# A nanobody against a Streptomycetaceae acyl carrier protein

A tyrosine near the end of a helix marks this site on an acyl carrier protein from Streptomycetaceae. An arginine follows in the adjoining loop, and the target's first helix lies alongside. All structures and binding outcomes here come from computation, and none has been measured.

Target sequence: MTEQQLTAYLVEFIADILDLPPGEVGTDVPLEYLGVDSATALVLVTCLSEYLRREVRPVEVFDHPSVQELAEHLAGPVSEGAGAA

Starting nanobody: DVQLVESGGGLVQAGGSLRVSCAASGRTISIAIRGWFRQAPGKEREFVAAIDWIGGSTYYADSVKGRFTISRDSAKNTVYLQMNSLKPEDTAVYYCAASASGDYDEVEEEGLYDYWGQGTQVTVSS

Computed backbone of the complex, before any changes:
């Protein structure tokens, strides 16, 4: 999944759920500025997990709180949390 | 919670054209891929075409390339299949399908798709 594909997905998701034109979804501003509240963010996490066919945790959205940052994060290799000693 | 309704099927002469439509309703926010499959009498259901709903990329089975065109109308939440140069072997029930997954390498696999329509009959007479 490329950063470009993820950006397009996120813009379309936010535009649809907030009933905005896609051109009004700024990719470099915080999601809360666009009107994404905590409940909407959790729906987004669920939909992203289905889209990517892997677990996306809420902390990933909160730590990367813009379309640009989140897309860049999600396009990167999935790191196994660990703790290899 | 996603409903898919096909329309536009019917009887057409060989060499003719027909467009089938599939309107989606319900919780469609998460749908990333929409596709068309078909099943002729006595045969297994087979992939026809798919579209990346967000990016617009299209995918076709070899048997329909150059004759069929899949397209979208985002405002109507509707996917279309334009079928040109129809042959008797295109006779089948055509099913609309949808997936929340972005696994574009798997668009030909029935298992990718979470939601299915009831189907619309297309009959091509010789």
């Amino acid at each position: 999944m490329t950063e470009q594909q993820l950006t397009a997905y996120l813009v379309e998701f936010i535009a649809d759920i907030l009933d905005l034109p896609p051109g009004e979804v700024g990719t470099d501003v915080p999601l809360e500025y666009l009107g994404v509240d905590s409940a909407t963010a959790l729906v987004l996490v669920t939909c992203l997990s289905e889209y990517l066919r892997r677990e996306v945790r809420p902390v990933e959205v909160f730590d990367h709180p813009s379309v640009q940052e989140l897309a860049e994060h999600l396009a990167g290799p999935v790191s196994e949390g660990a703790g290899a000693a | 919670d996603v409903q898919l309704v096909e329309s536009g099927g019917g009887l057409v002469q060989a060499g003719g054209s027909l467009r089938v439509s599939c309107a989606a309703s319900g919780r469609t926010i998460s749908i990333a891929i929409r596709g068309w499959f078909r099943q002729a009498p006595g045969k297994e259901r087979e992939f026809v075409a798919a579209i990346d709903w967000i990016g617009g990329s299209t995918y076709y089975a070899d048997s329909v390339k150059g004759r069929f065109t899949i397209s979208r109308d985002s405002a109507k939440n509707t996917v279309y299949l334009q079928m040109n140069s129809l042959k008797p072997e295109d006779t089948a029930v055509y099913y609309c399908a949808a997936s929340a997954s972005g696994d574009y390498d798997e668009v030909e696999e029935e298992g990718l798709y979470d939601y299915w329509g009831q189907g619309t009959q297309v009959t091509v007479s010789s």

Numbering runs sequentially along each chain, without an antibody numbering scheme. Edits are always in the binder, and each trial modifies the running best, initially the starting nanobody.

## CDR3 and its neighbours at the target's Tyr51 and Arg53

Trial 1 makes G102M in CDR3, where the glycine forms a backbone-to-backbone hydrogen bond with the target's Tyr51. Should the binder carry this edit, its predicted affinity will fall sharply. No reliable complex emerges, perhaps because such a close backbone approach leaves no room for a side chain.

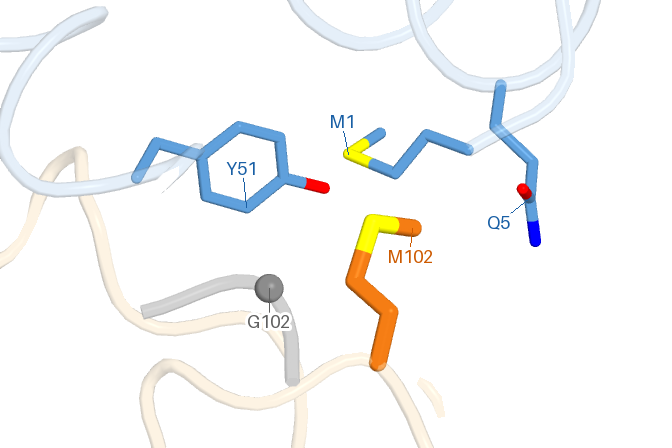
G102M near the target's Met1, Gln5 and Tyr51, with the old side chain gray, the new one orange and target residues blue. These views use one predicted model apiece and draw its polar contacts as dashes; some don't hold up in repeat predictions, and the text doesn't count them.

Trial 2 combines G55V in CDR2 with D103L, Y104E and L112F in CDR3. Gly55 has no steady contact. Asp103 forms a salt bridge with the target's Arg53, Tyr104 hydrogen-bonds to Tyr51, and Leu112 grazes Arg53. Predicted consequence: strengthened binding, and all four edits are carried forward.

Val55 and Glu104 brush the target's Ala8 and Gln5, respectively. Arg53 now packs against Leu103, hydrogen-bonds to Ser99 and the Phe112 backbone, and pairs with Asp114. The binder's Ser101 moves its hydrogen bond from Arg53 to the Tyr51 backbone, while Ser30 leaves the target's Cys47. Enclosing both the arginine's carbon chain and its charged tip may help, but no single edit can be credited.

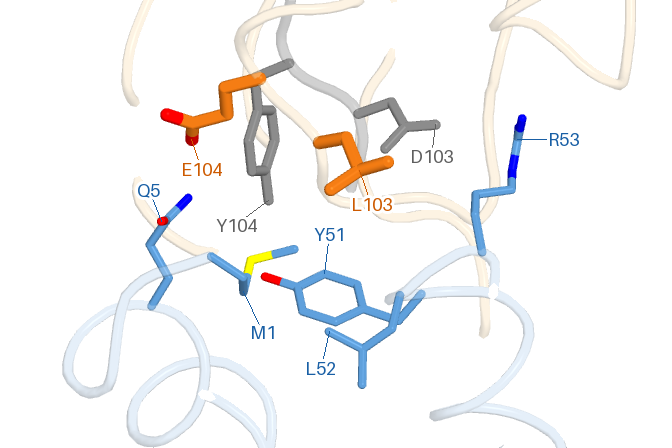
D103L and Y104E with the target's Met1, Gln5, Tyr51, Leu52 and Arg53.

Trial 3 makes G111D, at a CDR3 glycine that only skims the target's Arg53. Versus the running best, it is predicted to bind about equally well and is not kept. The aspartate also just skims Arg53, apparently too peripheral to form a salt bridge.

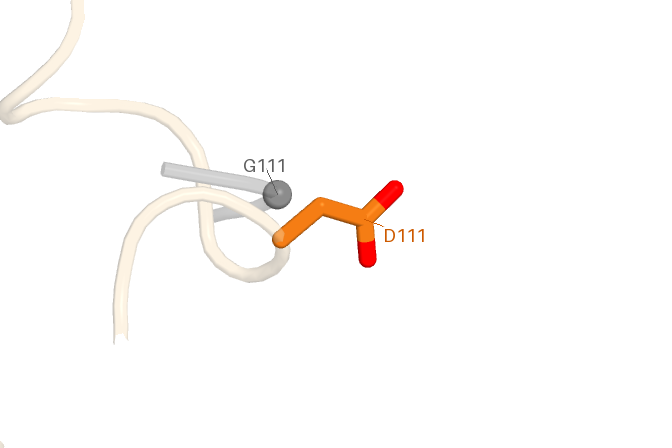
G111D, with no target residue close enough to draw.

Trial 4 pairs V55S with A100G. Val55 brushes the target's Ala8, and Ala100 in CDR3 rests against Glu50. The pair may leave the binder about as potent as the running best, according to the prediction, and is not kept. Ser55 has no steady contact, while Gly100 gains a backbone hydrogen bond with Tyr51, possibly offsetting the lost packing.

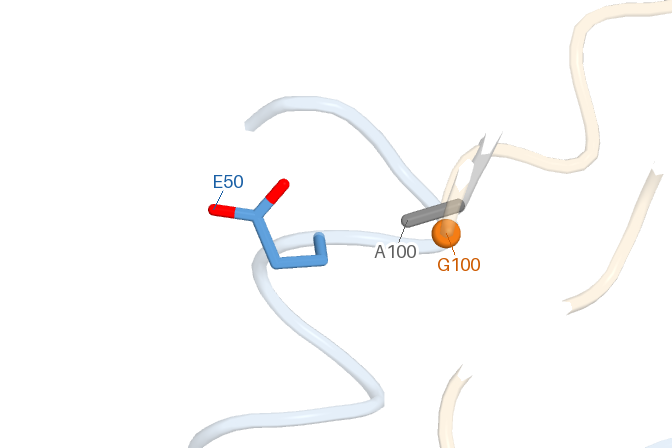
A100G beside the target's Glu50.

Trial 5 makes A32R and E104H. Ala32 in CDR1 packs against the target's Tyr51, and Glu104 lightly touches Gln5. Should the binder carry both, its predicted affinity will drop steeply. The complex cannot be modelled with confidence. Arginine may crowd the tyrosine ring, though the histidine could also be responsible.

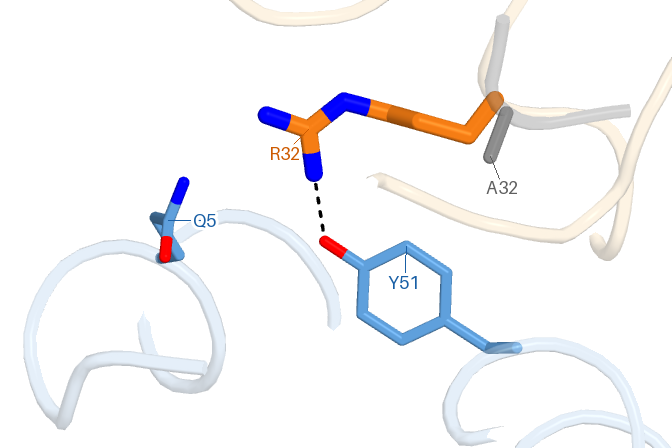
A32R with the target's Gln5 and Tyr51.

Trial 6 combines R27S, S101R, L103V and D114E. Arg27 in CDR1 forms a salt bridge with the target's Glu50. Ser101 bonds to the Tyr51 backbone and, like Leu103, packs on Arg53, which pairs with Asp114. Predicted consequence: greatly weakened binding, with no dependable pose. A new positive charge beside Arg53 is one plausible cause among several.

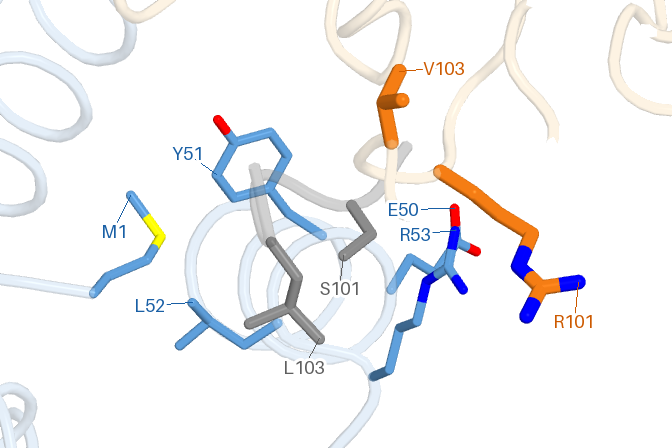
S101R and L103V near the target's Glu50, Tyr51 and Arg53.

Trial 7 makes G102A, adding a methyl group to the residue whose backbone bonds to the target's Tyr51. Versus the running best, it is predicted to bind far worse, and no convincing pose is found. Even this small addition may clash, or the loop may need a backbone shape that only glycine readily adopts.

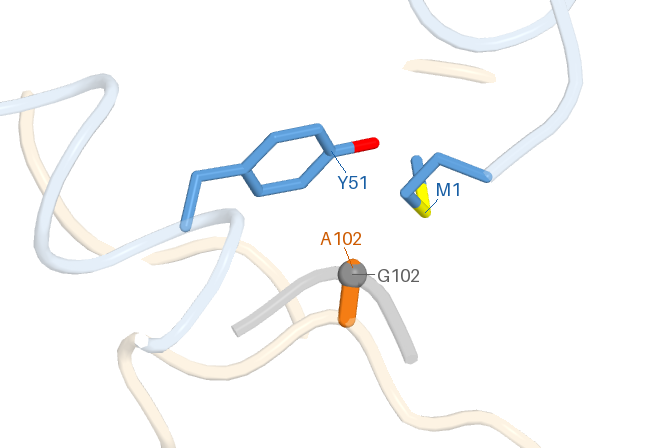
G102A beside the target's Met1 and Tyr51.

## The three loops along the target's first helix

Trial 8 pairs I31L in CDR1 with E108T in CDR3. Neither old residue steadily touches the target. The pair may render the binder more potent than the running best, the prediction indicates, and both edits are carried forward. The new residues make no steady contact either, but the binder's Arg27 gains a salt bridge with the target's Asp16 as Ile29 moves off that residue. The loops may settle differently, though direct contacts do not explain the gain.

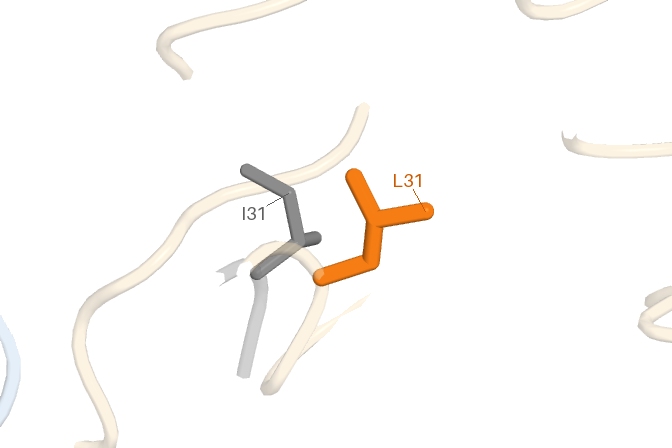
I31L, with no target residue near enough to show.

Trial 9 makes I54L in CDR2, where isoleucine packs against the target's Ala8 and Tyr9. Should the binder carry it, its predicted affinity will rise, so Leu54 joins the running best. Leucine lies against Ala8 and Glu12, and the binder's Glu104 now packs on Gln5. Moving the branch one carbon outward probably fits this helix surface better.

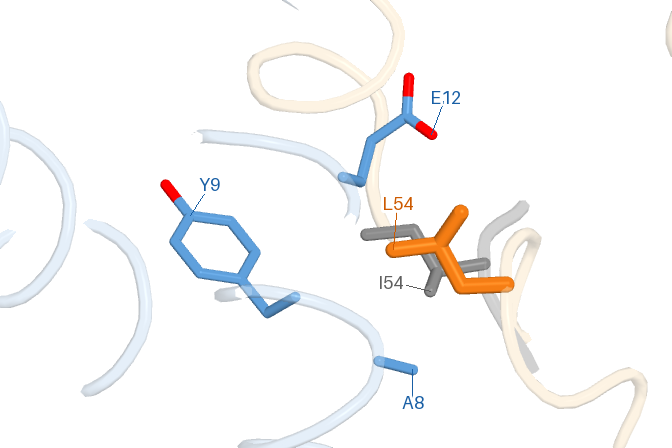
I54L with the target's Ala8, Tyr9 and Glu12.

Trial 10 combines G102F, L103F, E104N and G111D. Gly102 by now bonds through its backbone to the target's Gln5 as well as Tyr51. Leu103 packs on Met1 and Arg53, Glu104 bonds to Gln5, and Gly111 grazes Arg53. Predicted consequence: much weaker binding, without a trustworthy pose. Given trials 1 and 7, losing Gly102 could be enough.

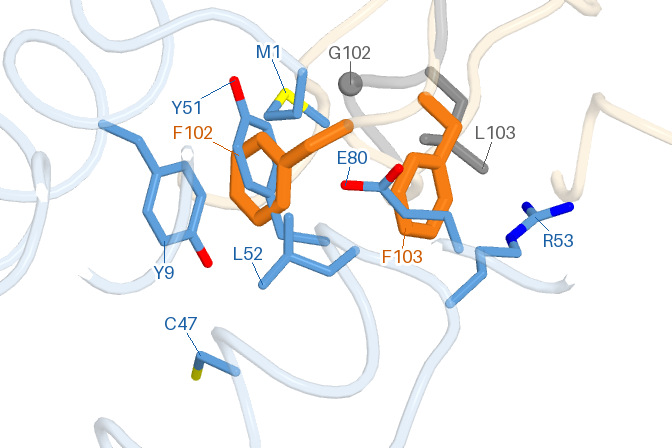
G102F and L103F laid onto the earlier design's pose, near the target's Met1, Tyr9, Tyr51 and Arg53.

Trial 11 makes L54F, replacing the leucine that rests on the target's Ala8 and Glu12. Versus the running best, it is predicted to bind much worse. The ring packs on Tyr9 and Glu12, and the binder's Asp52 gains a hydrogen bond to Tyr51. However, CDR1 loses its Arg27 salt bridge and the packing of Thr28 on Glu12 and Ile29 on Tyr9. The bulkier side chain seems to displace the neighbouring loop.

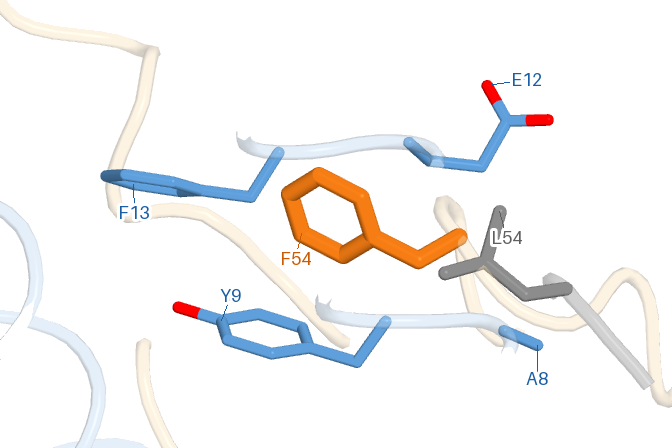
L54F with the target's Ala8, Tyr9, Glu12 and Phe13.

Trial 12 makes E104D, shortening the glutamate that packs on and hydrogen-bonds to the target's Gln5. This may render the binder far less potent than the running best, by the prediction. Aspartate has no steady contact, the binder's Asp52 loses its own bond to Gln5, and Leu54 slips from Ala8 toward Tyr9. Since the charge is unchanged, reach is the likely issue.

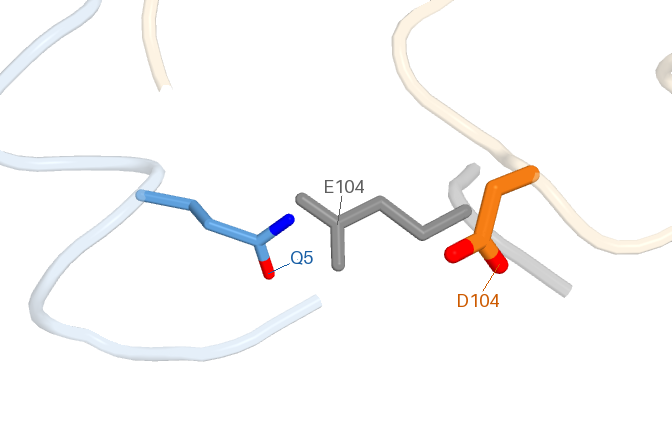
E104D and the target's Gln5.

Trial 13 pairs L54N with E104Y, changing the leucine on the target's Ala8 and Glu12 and the glutamate on Gln5. Should the binder carry both, its predicted affinity will fall heavily. No credible complex forms. Polar asparagine may pack poorly here, and tyrosine, although the starting residue, may no longer fit. The two effects cannot be separated.

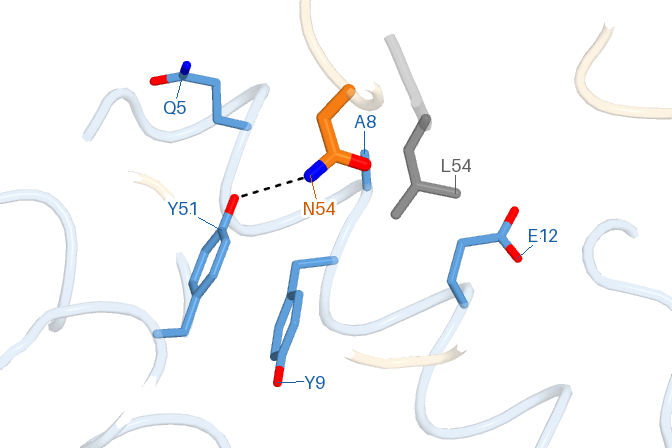
L54N near the target's Gln5, Ala8, Tyr9, Glu12 and Tyr51.

Trial 14 combines S30R, L54I, E104D and V107L. Ser30 and Val107 have no steady contacts, Leu54 lies on the target's Ala8 and Glu12, and Glu104 holds Gln5. Predicted consequence: weakened binding. Arg30 forms a salt bridge with Glu50 and Ile54 adds Tyr9, while Asp104 and Leu107 stay clear of the target. The binder's Asp52 and Gly102 both lose their bonds to Gln5. The setback is smaller than with E104D alone, so the other edits may partly compensate.

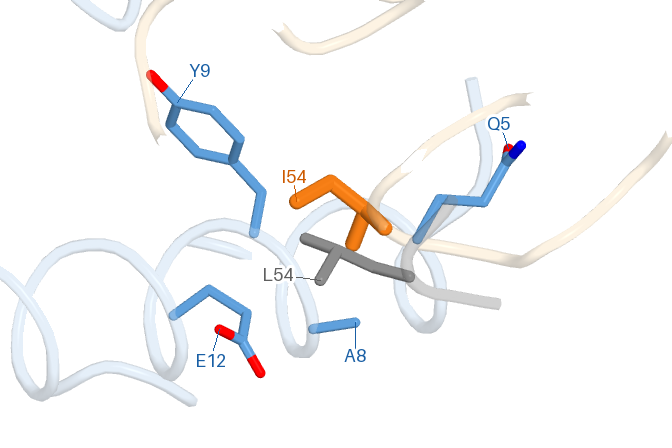
L54I with the target's Gln5, Ala8, Tyr9 and Glu12.

## The surface from the target's Gln4 and Gln5 to Arg53

Trial 15 makes G102W at the glycine linking the target's Gln5 and Tyr51. Versus the running best, it is predicted to bind far worse, with no reliable placement. Methionine and alanine fare similarly, which suggests that any side chain is a problem here.

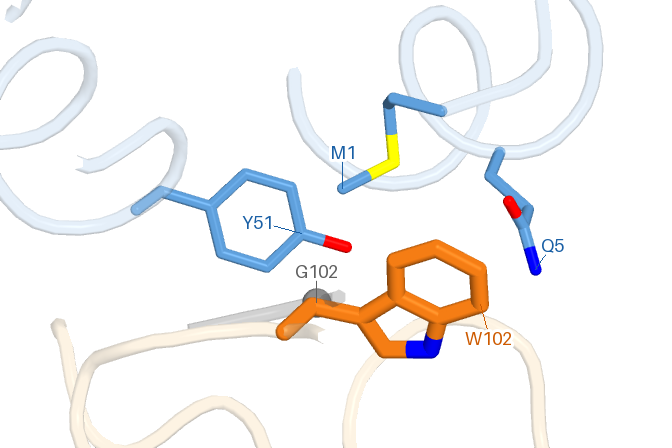
G102W near the target's Met1, Gln5 and Tyr51.

Trial 16 combines R27Y, S101I, L103I and F112I. Arg27 pairs with the target's Asp16, Ser101 bonds to the Tyr51 backbone, and Ser101, Leu103 and Phe112 surround Arg53. Together the edits may render the binder much less potent than the running best, according to the model.

The pose shifts, and Tyr27 merely grazes the target's Val43. Ile101 and Ile103 still pack on Arg53, but Ile112 hardly reaches it, and the binder's Thr28 and Ile29 leave Glu12. Nonpolar packing apparently cannot replace the lost salt bridge and hydrogen bonds.

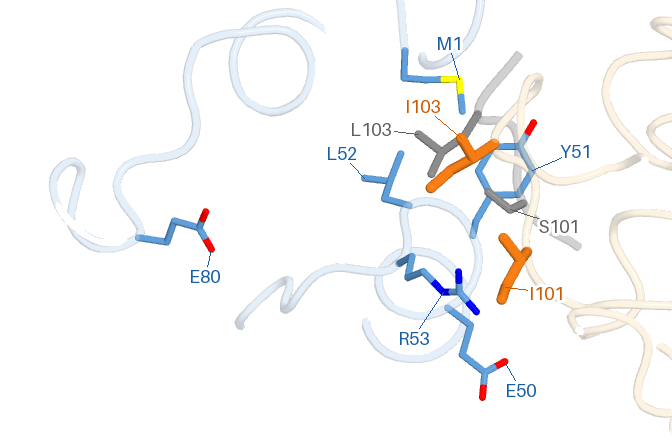
L103I and S101I near the target's Met1, Tyr51, Leu52 and Arg53.

Trial 17 makes V55T, at a valine that now packs against the target's Gln4 and Gln5. Should the binder carry it, its predicted affinity will fall. Threonine keeps only Gln5. The two side chains are similar in shape, so swapping a methyl for a hydroxyl probably costs useful packing. Serine is tolerated in trial 4, but alongside another edit and when Val55 only brushes the target.

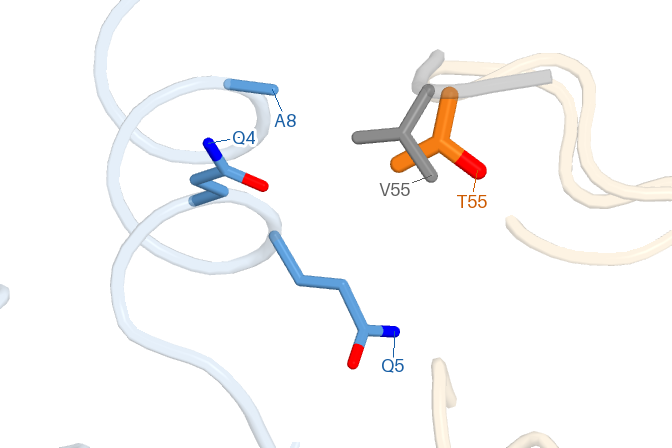
V55T with the target's Gln4, Gln5 and Ala8.

Trial 18 combines R27H, A32M, G102W and E104S. Arg27 pairs with the target's Asp16, Ala32 packs on Tyr51, Gly102 bonds to Gln5 and Tyr51, and Glu104 holds Gln5. Predicted consequence: severely weakened binding, and the binder's position is uncertain. G102W alone has this effect, so little can be learned about the other three.

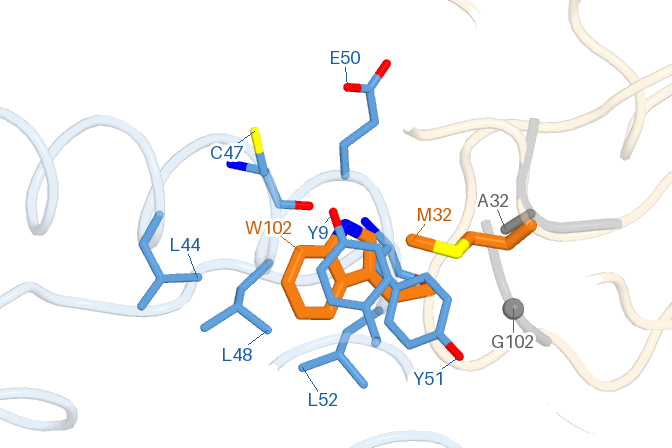
G102W and A32M laid onto the earlier design's pose, near the target's Tyr9, Cys47 and Tyr51.

## The whole interface

The best design overall comes from trial 9 and carries I31L, I54L, G55V, D103L, Y104E, E108T and L112F. It is predicted to bind far better than the start, with a confidently modelled interface.

Final nanobody: DVQLVESGGGLVQAGGSLRVSCAASGRTISLAIRGWFRQAPGKEREFVAAIDWLVGSTYYADSVKGRFTISRDSAKNTVYLQMNSLKPEDTAVYYCAASASGLEDEVTEEGFYDYWGQGTQVTVSS

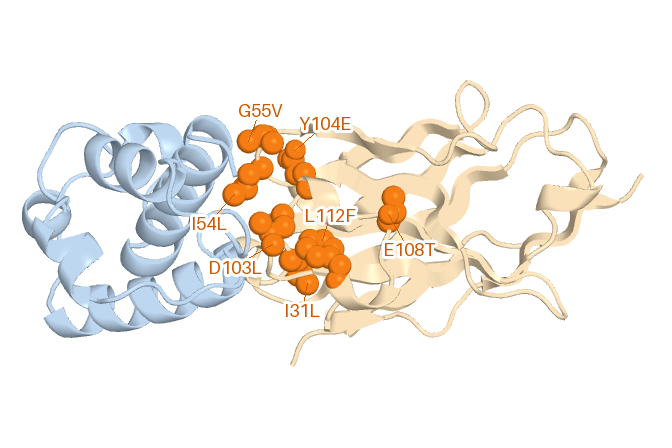
The final complex, with the target pale blue, the binder pale orange and side chains that differ from the start as orange spheres.

At the target's Tyr51, the predictions favor a close approach, with glycine at binder position 102 and Ser101 bonding to the backbone. Small Ala32 packs on the tyrosine, although it is never tested alone. Around the target's Arg53, they favor a mix of packing from Leu103 and Phe112 and polar contacts from Ser99 and Asp114, a set supported only as a group.

Along the target's first helix, they favor leucine at binder position 54 against Ala8 and Glu12, nonpolar valine at 55 against Gln4 and Gln5, and a glutamate at 104 long enough to bond to Gln5 alongside Asp52. CDR1 completes the surface, with Arg27 on the target's Asp16, Thr28 on Glu12, and Ile29 on Tyr9, Glu12 and Phe13.

The predictions argue against adding a side chain at 102, placing a bulky ring at 54, putting threonine at 55, shortening the acid at 104, or trading away several polar contacts at once.